Target, copper resistance protein C from a Gammaproteobacteria bacterium: MNLTKMIKACSCMLIFSSVMLVQAHTALKESTPGDGITIKVAPSHIDLVFNGPVRLIKLDLKAPDHEMPTSFQVQIDPTSNYRVETPNMHPGKFTVEWAAIGADGHTVTNAFSFTVDPNVTGD

Starting binder, a nanobody numbered sequentially along its chain: QVQLVESGGGLVQPRGSLRLSCAASGFTSSIIFMSWYRQAPGKEREMVSTILVSGGATNYSDSVKGRFTISRDNAKNTVYLHMNSLKPEDTAVYYCNAFDLSSNPWGQGTQVTVSS

This is the structural model for those sequences.
């Protein structure tokens, strides 16, 4: 058996094994702003993208010394994408605390943070 | 603390009907919505229906739309699931769940069995 046939056989086995992976629980796939990111300009909204449909039941935006208002309202229809409008944010570190209910009724809570710094040097 | 007690399950023939009840007790004034979930043997628990306490908006899974109706009795803190046109695939333990910002209590469940 030549080297080319052996390589093709190995590739098929790798592809097959990746299909067997099982997705476990509700997770935040990404946020905008991203966790730990420093940005120049205060955002006008926060975006959350989940790995599947969830019911977002909490979104709190916290400045260092107080909680800030947002457009968030609880909705009972599940979706994987949420956009929440934010107020004007002065420079500083902000924390977003969120909670979501997954398809099986399990509640997941987590948080992320970002910093608004007009003096950050971009690339 | 919120406590939930389900009742109304049983054995029923196909195309039959049942009404499930979920009575909430304790500190119920902070409940935002209440839901029915179900879990069949060997399957993951799934949402069946939800009702928002304020305003009464409802949601249904696709598998039960048009057959099941969720309702709430404001005076009794009780949520009902009216199940019509029952099928063998509706056989499951049905759980009541409440969402309160500080907690997410579950009932112990009530068995629904639709004969095949």
């Amino acid at each position: 058996m030549n080297l080319t046939k052996m390589i093709k056989a190995c590739s098929c086995m790798l592809i097959f094994s990746s299909v067997m992976l099982v997705q476990a629980h509700t997770a935040l796939k990404e946020s905008t702003p991203g966790d730990g990111i420093t940005i120049k300009v205060a955002p006008s909204h926060i975006d959350l993208v989940f790995n599947g449909p969830v019911r977002l039941i909490k979104l709190d935006l916290k400045a260092p010394d107080h909680e800030m208002p947002t457009s968030f309202q609880v909705q009972i229809d599940p979706t994987s994408n949420y956009r929440v409008e934010t107020p004007n944010m002065h420079p500083g570190k902000f924390t977003v605390e969120w909670a979501a209910i997954g398809a099986d009724g399990h509640t997941v809570t987590n948080a992320f943070s970002f910093t608004v710094d007009p003096n950050v040097t971009g690339d | 603390q919120v406590q939930l007690v389900e009742s109304g399950g049983g054995l029923v023939q196909p195309r039959g009907s049942l009404r499930l009840s979920c009575a909430a007790s304790g500190f119920t004034s902070s409940i935002i919505f209440m839901s029915w979930y179900r879990q069949a043997p060997g399957k993951e628990r799934e949402m069946v229906s939800t009702i928002l306490v304020s305003g009464g908006a409802t949601n249904y899974s696709d598998s039960v739309k048009g057959r099941f109706t969720i309702s709430r009795d404001n005076a009794k803190n009780t949520v009902y699931l009216h199940m019509n046109s029952l099928k063998p695939e509706d056989t499951a333990v049905y759980y009541c769940n409440a969402f309160d910002l500080s907690s997410n209590p579950w009932g112990q469940g009530t068995q629904v069995t639709v004969s095949s």

The site combined target strand residues, including R55, I57, K58, I101, G105 and T107, with loops at V74 to P78 and A103 to D104. At the start, binder F33 lay against target I57, V74, I76 and I101. Binder Y37 and T50 hydrogen-bonded to target R55, while binder R45, N104 and W106 met the target stretch from D104 to T107. Every complex here was modeled, and every binding outcome is a prediction rather than a measurement.

The first step changed N to H at position 59, in CDR2, where the asparagine had touched target I76 and hydrogen-bonded to D77. With this change, predicted binding was enhanced, and the variant became the running best. Histidine kept those interactions and also rested against target D77 and P78, so its ring probably covered more of the loop. Binder M47 gained a backbone hydrogen bond with target A103.

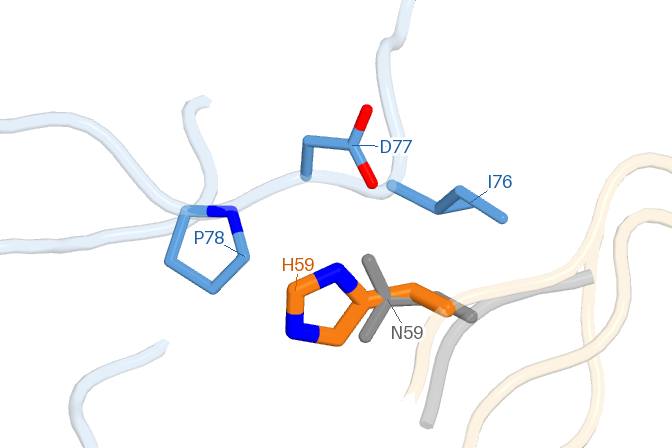
N to H at position 59 beside target I76, D77 and P78, with the old side chain gray, the new one orange and target residues blue. The close-ups each come from a single predicted structure, whose polar contacts are dashed; the text goes by what most predictions agree on, which may be fewer bonds.

Step two changed S to N at position 30, a CDR1 residue with no lasting target contact, and H to N at 59, removing that ring. The computed effect was unfavorable, and neither change was kept. Binder N30 stayed off the target, while N59 held its bond to target D77 but fell short of P78, which may have contributed.

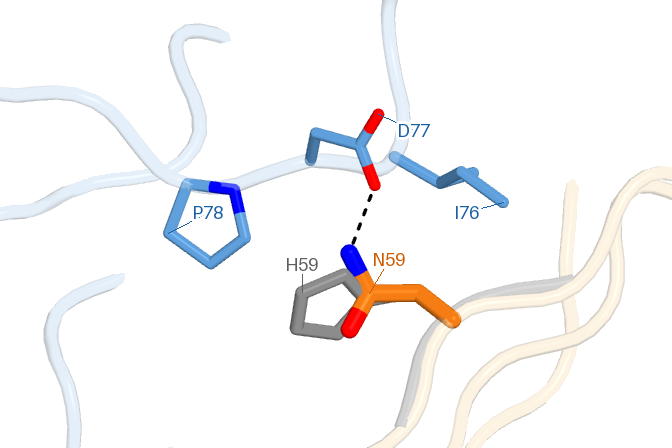
H to N at position 59, with target I76, D77 and P78.

Step three changed G to N at position 55, H to N at 59 and F to A at 99. The glycine had been clear of the target, the histidine against I76 to P78, and the CDR3 phenylalanine against I57 and I101. Against the running best, this was predicted to be a better binder, and all three changes were carried forward. Binder N55 made no regular contact, A99 only grazed target I101, and N59 kept I76 and D77. The M47 bond disappeared, but binder I32 now met target I57 and V74, and binder T50 leaned on R55. Shedding bulk may have let the surfaces settle differently, though no change was isolated.

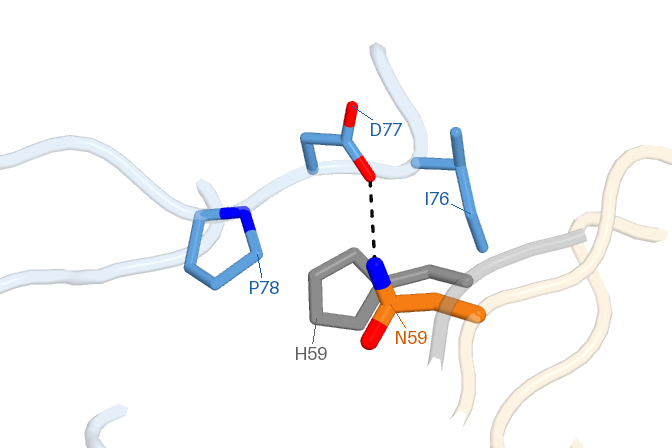
H to N at position 59, near target I76, D77 and P78.

Step four changed S to N at position 30, still away from the target, and T to I at 58, which had only brushed target I76. Checked in silico, the pair looked like an upgrade and joined the running best. The contacts were essentially unchanged and did not explain the gain.

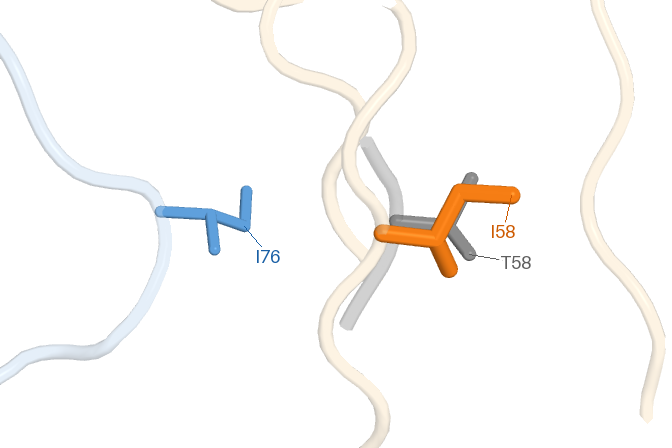
T to I at position 58, with target I76.

Step five changed F to L at position 33 and A to P at 57. The phenylalanine had spanned target R55, I57, V74, I76 and I101, and the alanine had touched I76. With both applied, predicted binding was sharply reduced, so they were dropped. Proline still touched target I76, but leucine reached only I57. Target R55 lost its bonds to binder Y37 and T50 and gained one to N59. Leucine was probably too small to bridge this largely hydrophobic patch, although proline may also have strained CDR2.

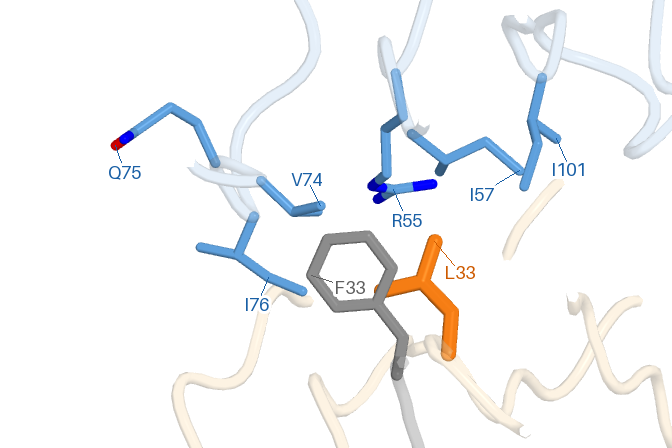
F to L at position 33, among target R55, I57, V74, I76 and I101.

Step six changed F to A at position 33, on that same patch, and L to E at 52, which had rested on target V74 and Q75. The predicted effect was strongly unfavorable, and the pair was discarded. No reliable binding arrangement emerged. Removing the ring and putting a charge beside a valine could each have weakened the hydrophobic contact.

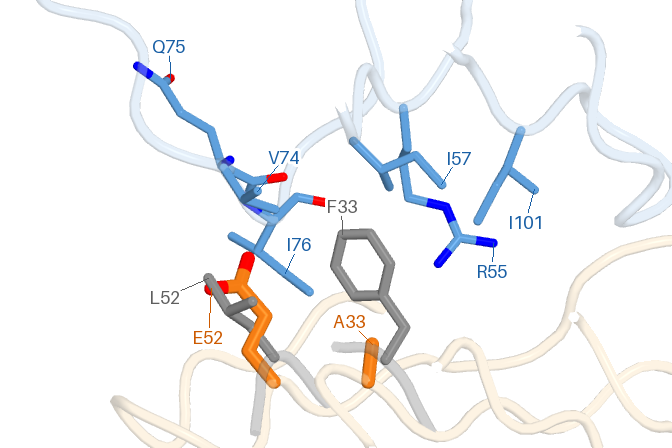
F to A at position 33 and L to E at 52, laid onto the earlier pose, with target I57, V74, Q75 and I76.

Step seven changed I to R at position 32, which had covered target I57 and V74, and T to S at 50, which had bonded to R55 and touched R55 and I76. Against the running best, the variant was predicted to be a far poorer binder and was set aside. Serine kept the hydrogen bond without the packing, while arginine found no stable contact. Leaving target I57 and V74 without their aliphatic partner seemed the likelier cost.

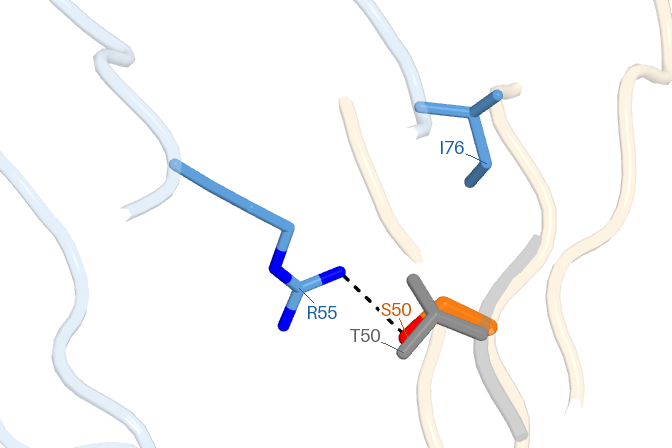
T to S at position 50, with target R55 and I76.

Step eight changed I to V at position 51, at the fringe of target I76, and N to D at 59, the partner of I76 and D77. In silico this looked like a wash, and the running best stood. Valine remained peripheral. Aspartate formed a salt bridge with target R55 but sat near the like charge of D77, and binder Y37 and T50 lost their bonds to R55. The gains and losses plausibly canceled.

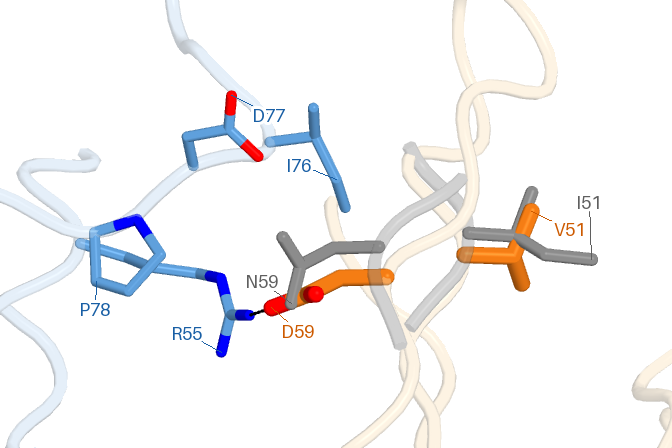
N to D at position 59 and I to V at 51, with target R55, I76 and D77.

Step nine changed F to Y at position 33, on the hydrophobic patch, L to R at 52, beside target V74 and Q75, and L to F at 101, a CDR3 residue lying on target I57 and K58. With these applied, modeled binding fell steeply, and none was kept. The complex could not be placed with confidence. An added hydroxyl, a charge or extra bulk might each have disturbed the fit.

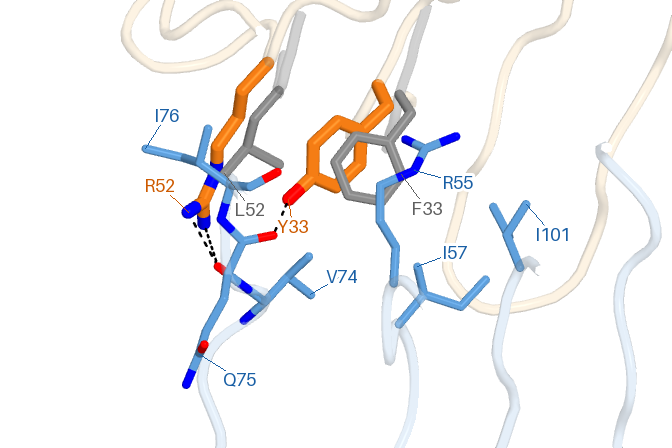
F to Y at position 33 and L to R at 52, with target I57, V74, Q75 and I76.

Step ten changed L to K at position 52, against target V74 and Q75, and L to Y at 101, against target I57 and K58. The computed effect was unfavorable, leaving the running best in place. Lysine touched target V74 and bonded to its backbone but let go of Q75, while tyrosine kept the old partners. The new bond may not have repaid the cost of partly burying a charge.

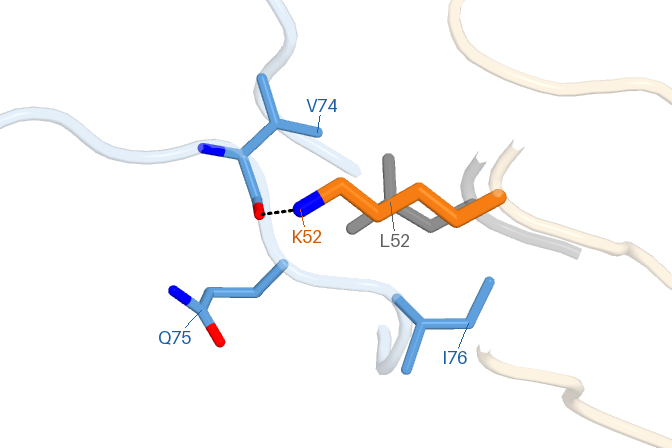
L to K at position 52, with target V74, Q75 and I76.

Step eleven changed F to W at position 33, on the hydrophobic patch, I to F at 58, skimming target I76, and L to Y at 101, over target I57 and K58. Against the running best, this was predicted to bind far more poorly and was dropped. No dependable pose was found. Tyrosine at 101 had allowed docking in step ten, so crowding by the other two rings was a reasonable suspicion.

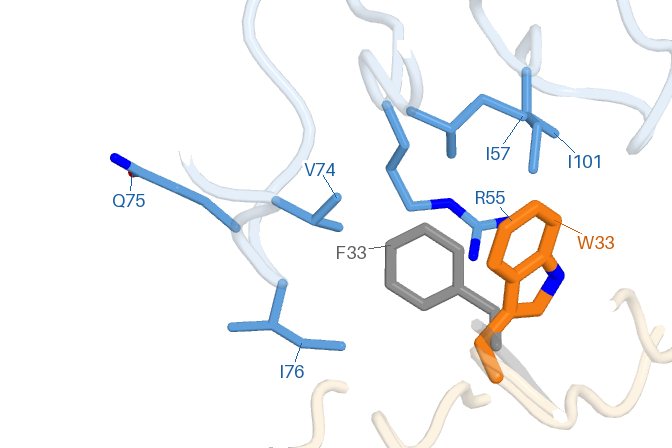
F to W at position 33, laid onto the earlier pose, with target R55, I57, V74, I76 and I101.

Step twelve changed L to K at position 52 and L to Y at 101, displacing the same leucines as step ten, plus D to L at 100, which had grazed target I57. Checked in silico, it looked like a downgrade and was not kept. Lysine again bonded to the target V74 backbone, and binder L100 stayed marginal. Tyrosine lay on target K58 and D60, hydrogen-bonding to D60, but both it and binder I32 left target I57. Uncovering that isoleucine may have offset the polar gain.

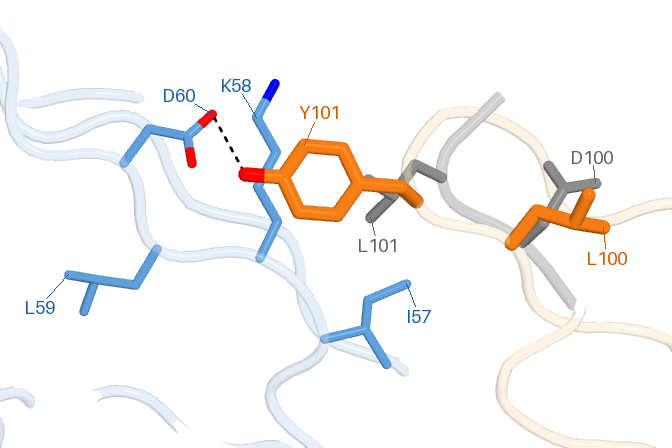
L to Y at position 101 and D to L at 100, with target I57, K58 and D60.

Step thirteen changed I to R at position 32, over target I57 and V74, and L to F at 52, over V74 and Q75. With both applied, predicted binding was greatly reduced, and they were discarded. The nanobody docked differently, its arginine bonding to the backbone of target S44 and T86 and its phenylalanine lying on P69, T70, S71 and E85. Altering both residues around target V74 probably undermined the original fit.

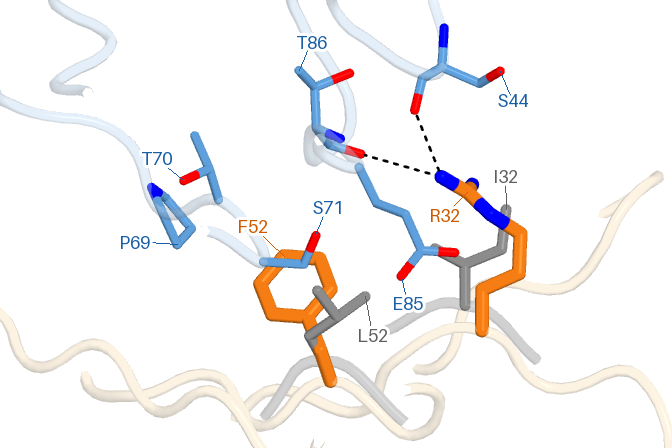
L to F at position 52 and I to R at 32, with the old binder laid onto the new pose near target S44, P69 to S71, E85 and T86.

Step fourteen changed A to H at position 57, N to P at 59 and L to I at 101. The first two had touched target I76, the asparagine also bonding to D77, and the leucine had covered target I57 and K58. The predicted effect was heavily unfavorable, so nothing carried over. With no trustworthy pose the cause stayed open, though proline could not have supplied that hydrogen bond.

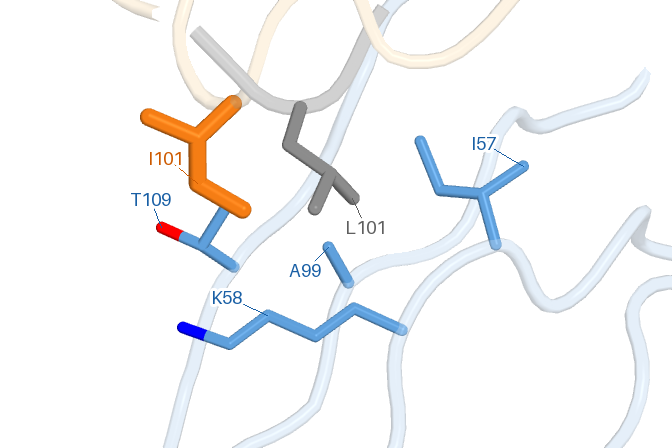
L to I at position 101, with target I57, K58, A99 and T109.

Step fifteen changed T to S at position 50, the partner of target R55 and I76, and D to S at 100, at the edge of target I57. Against the running best, this was predicted to be a better binder, and both changes were adopted. Binder S50 kept only the bond to R55, and S100 remained marginal, so the contacts did not account for the gain. Serine's acceptance here did point to the arginine as step seven's main problem.

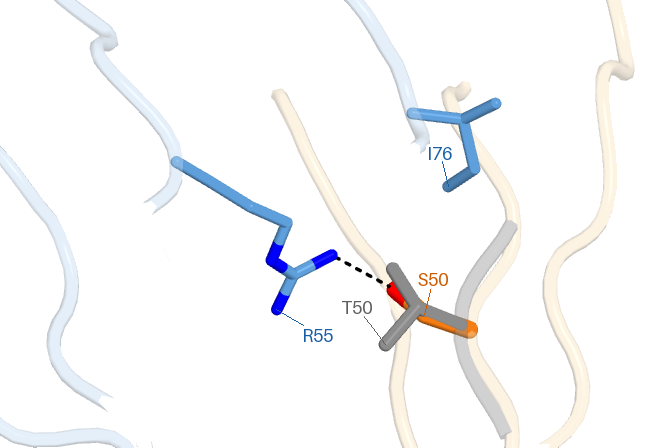
T to S at position 50, beside target R55 and I76.

Step sixteen changed S to L at position 50, which had bonded to target R55, and L to F at 101, on target I57 and K58. In silico it looked like a large downgrade, and the pair was dropped. Phenylalanine kept the old partners, but leucine merely lay against R55. Binder Y37 also lost its bond to that arginine, and binder L52 slipped off target Q75 and I76. Depriving R55 of its polar partners was probably costly.

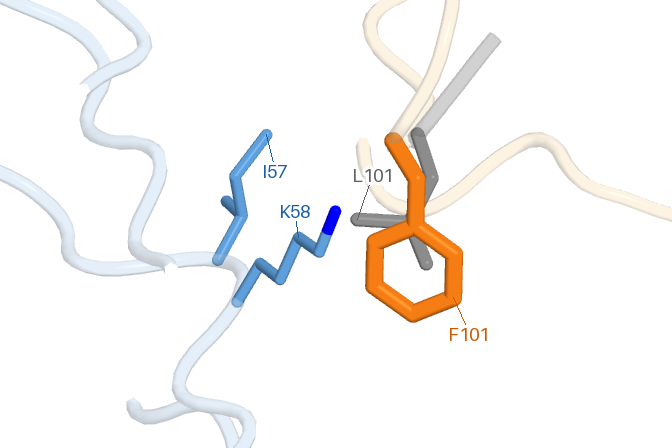
L to F at position 101, with target I57 and K58.

Step seventeen changed I to T at position 58, which had brushed target I76, and N to P at 59, which had touched I76 and bonded to D77. With these applied, predicted binding dropped sharply, and neither was kept. Threonine lost touch with the target, and proline retained I76 without the D77 bond. Binder F33 left target I76 and binder L52 left Q75, suggesting a loosened hold on the whole loop.

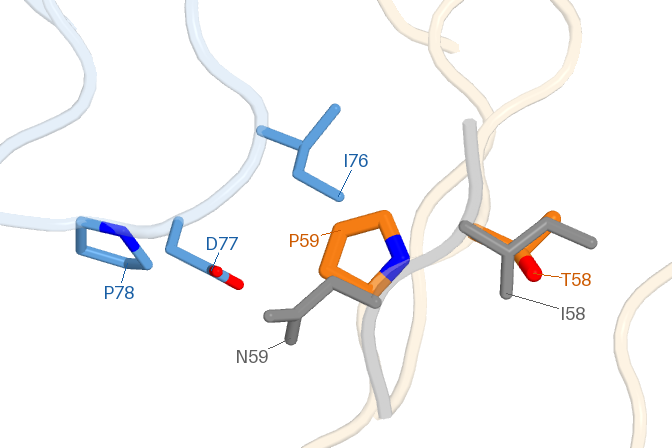
N to P at position 59 and I to T at 58, with target I76, D77 and P78.

The overall best came from step fifteen and differed from the start by binder N30, S50, N55, I58, A99 and S100. It had a confidently modeled interface and was predicted to bind far better than the starting nanobody.

Final sequence: QVQLVESGGGLVQPRGSLRLSCAASGFTSNIIFMSWYRQAPGKEREMVSSILVSNGAINYSDSVKGRFTISRDNAKNTVYLHMNSLKPEDTAVYYCNAASLSSNPWGQGTQVTVSS

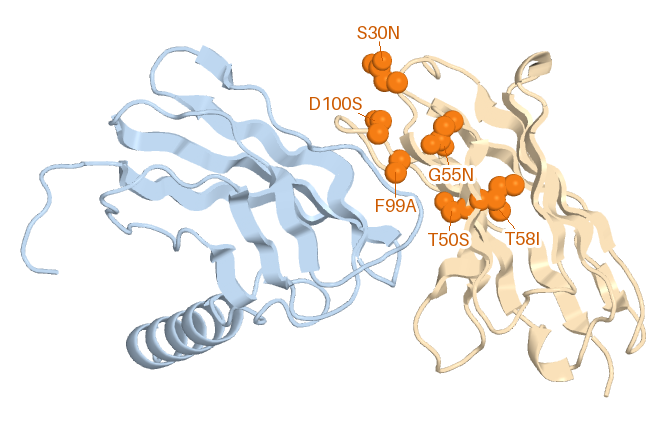
The final complex, with the target pale blue, the binder pale orange and side chains that differ from the start as orange spheres.

The predictions favored close hydrophobic cover over target I57, V74, I76 and I101, centered on binder F33 and flanked by aliphatic I32, L52, A57 and L101. Target R55 was best served by hydroxyls, from binder Y37 and a small polar residue at 50, and target D77 by asparagine or histidine at binder 59. Binder R45, N104 and W106 held target D104, G105 and T107 but were never varied. Small residues at binder 99 and 100 accompanied predicted gains.

The predictions disfavored replacing binder F33, placing a charge at 32 or 52, a leucine at 50, proline at 57 or 59, and aromatic rings at 101. Each of these came with other changes, so they are warnings about combinations more than verdicts on single residues. Overall, the models favored keeping the hydrophobic center intact, its polar neighbors paired, and further changes at the rim.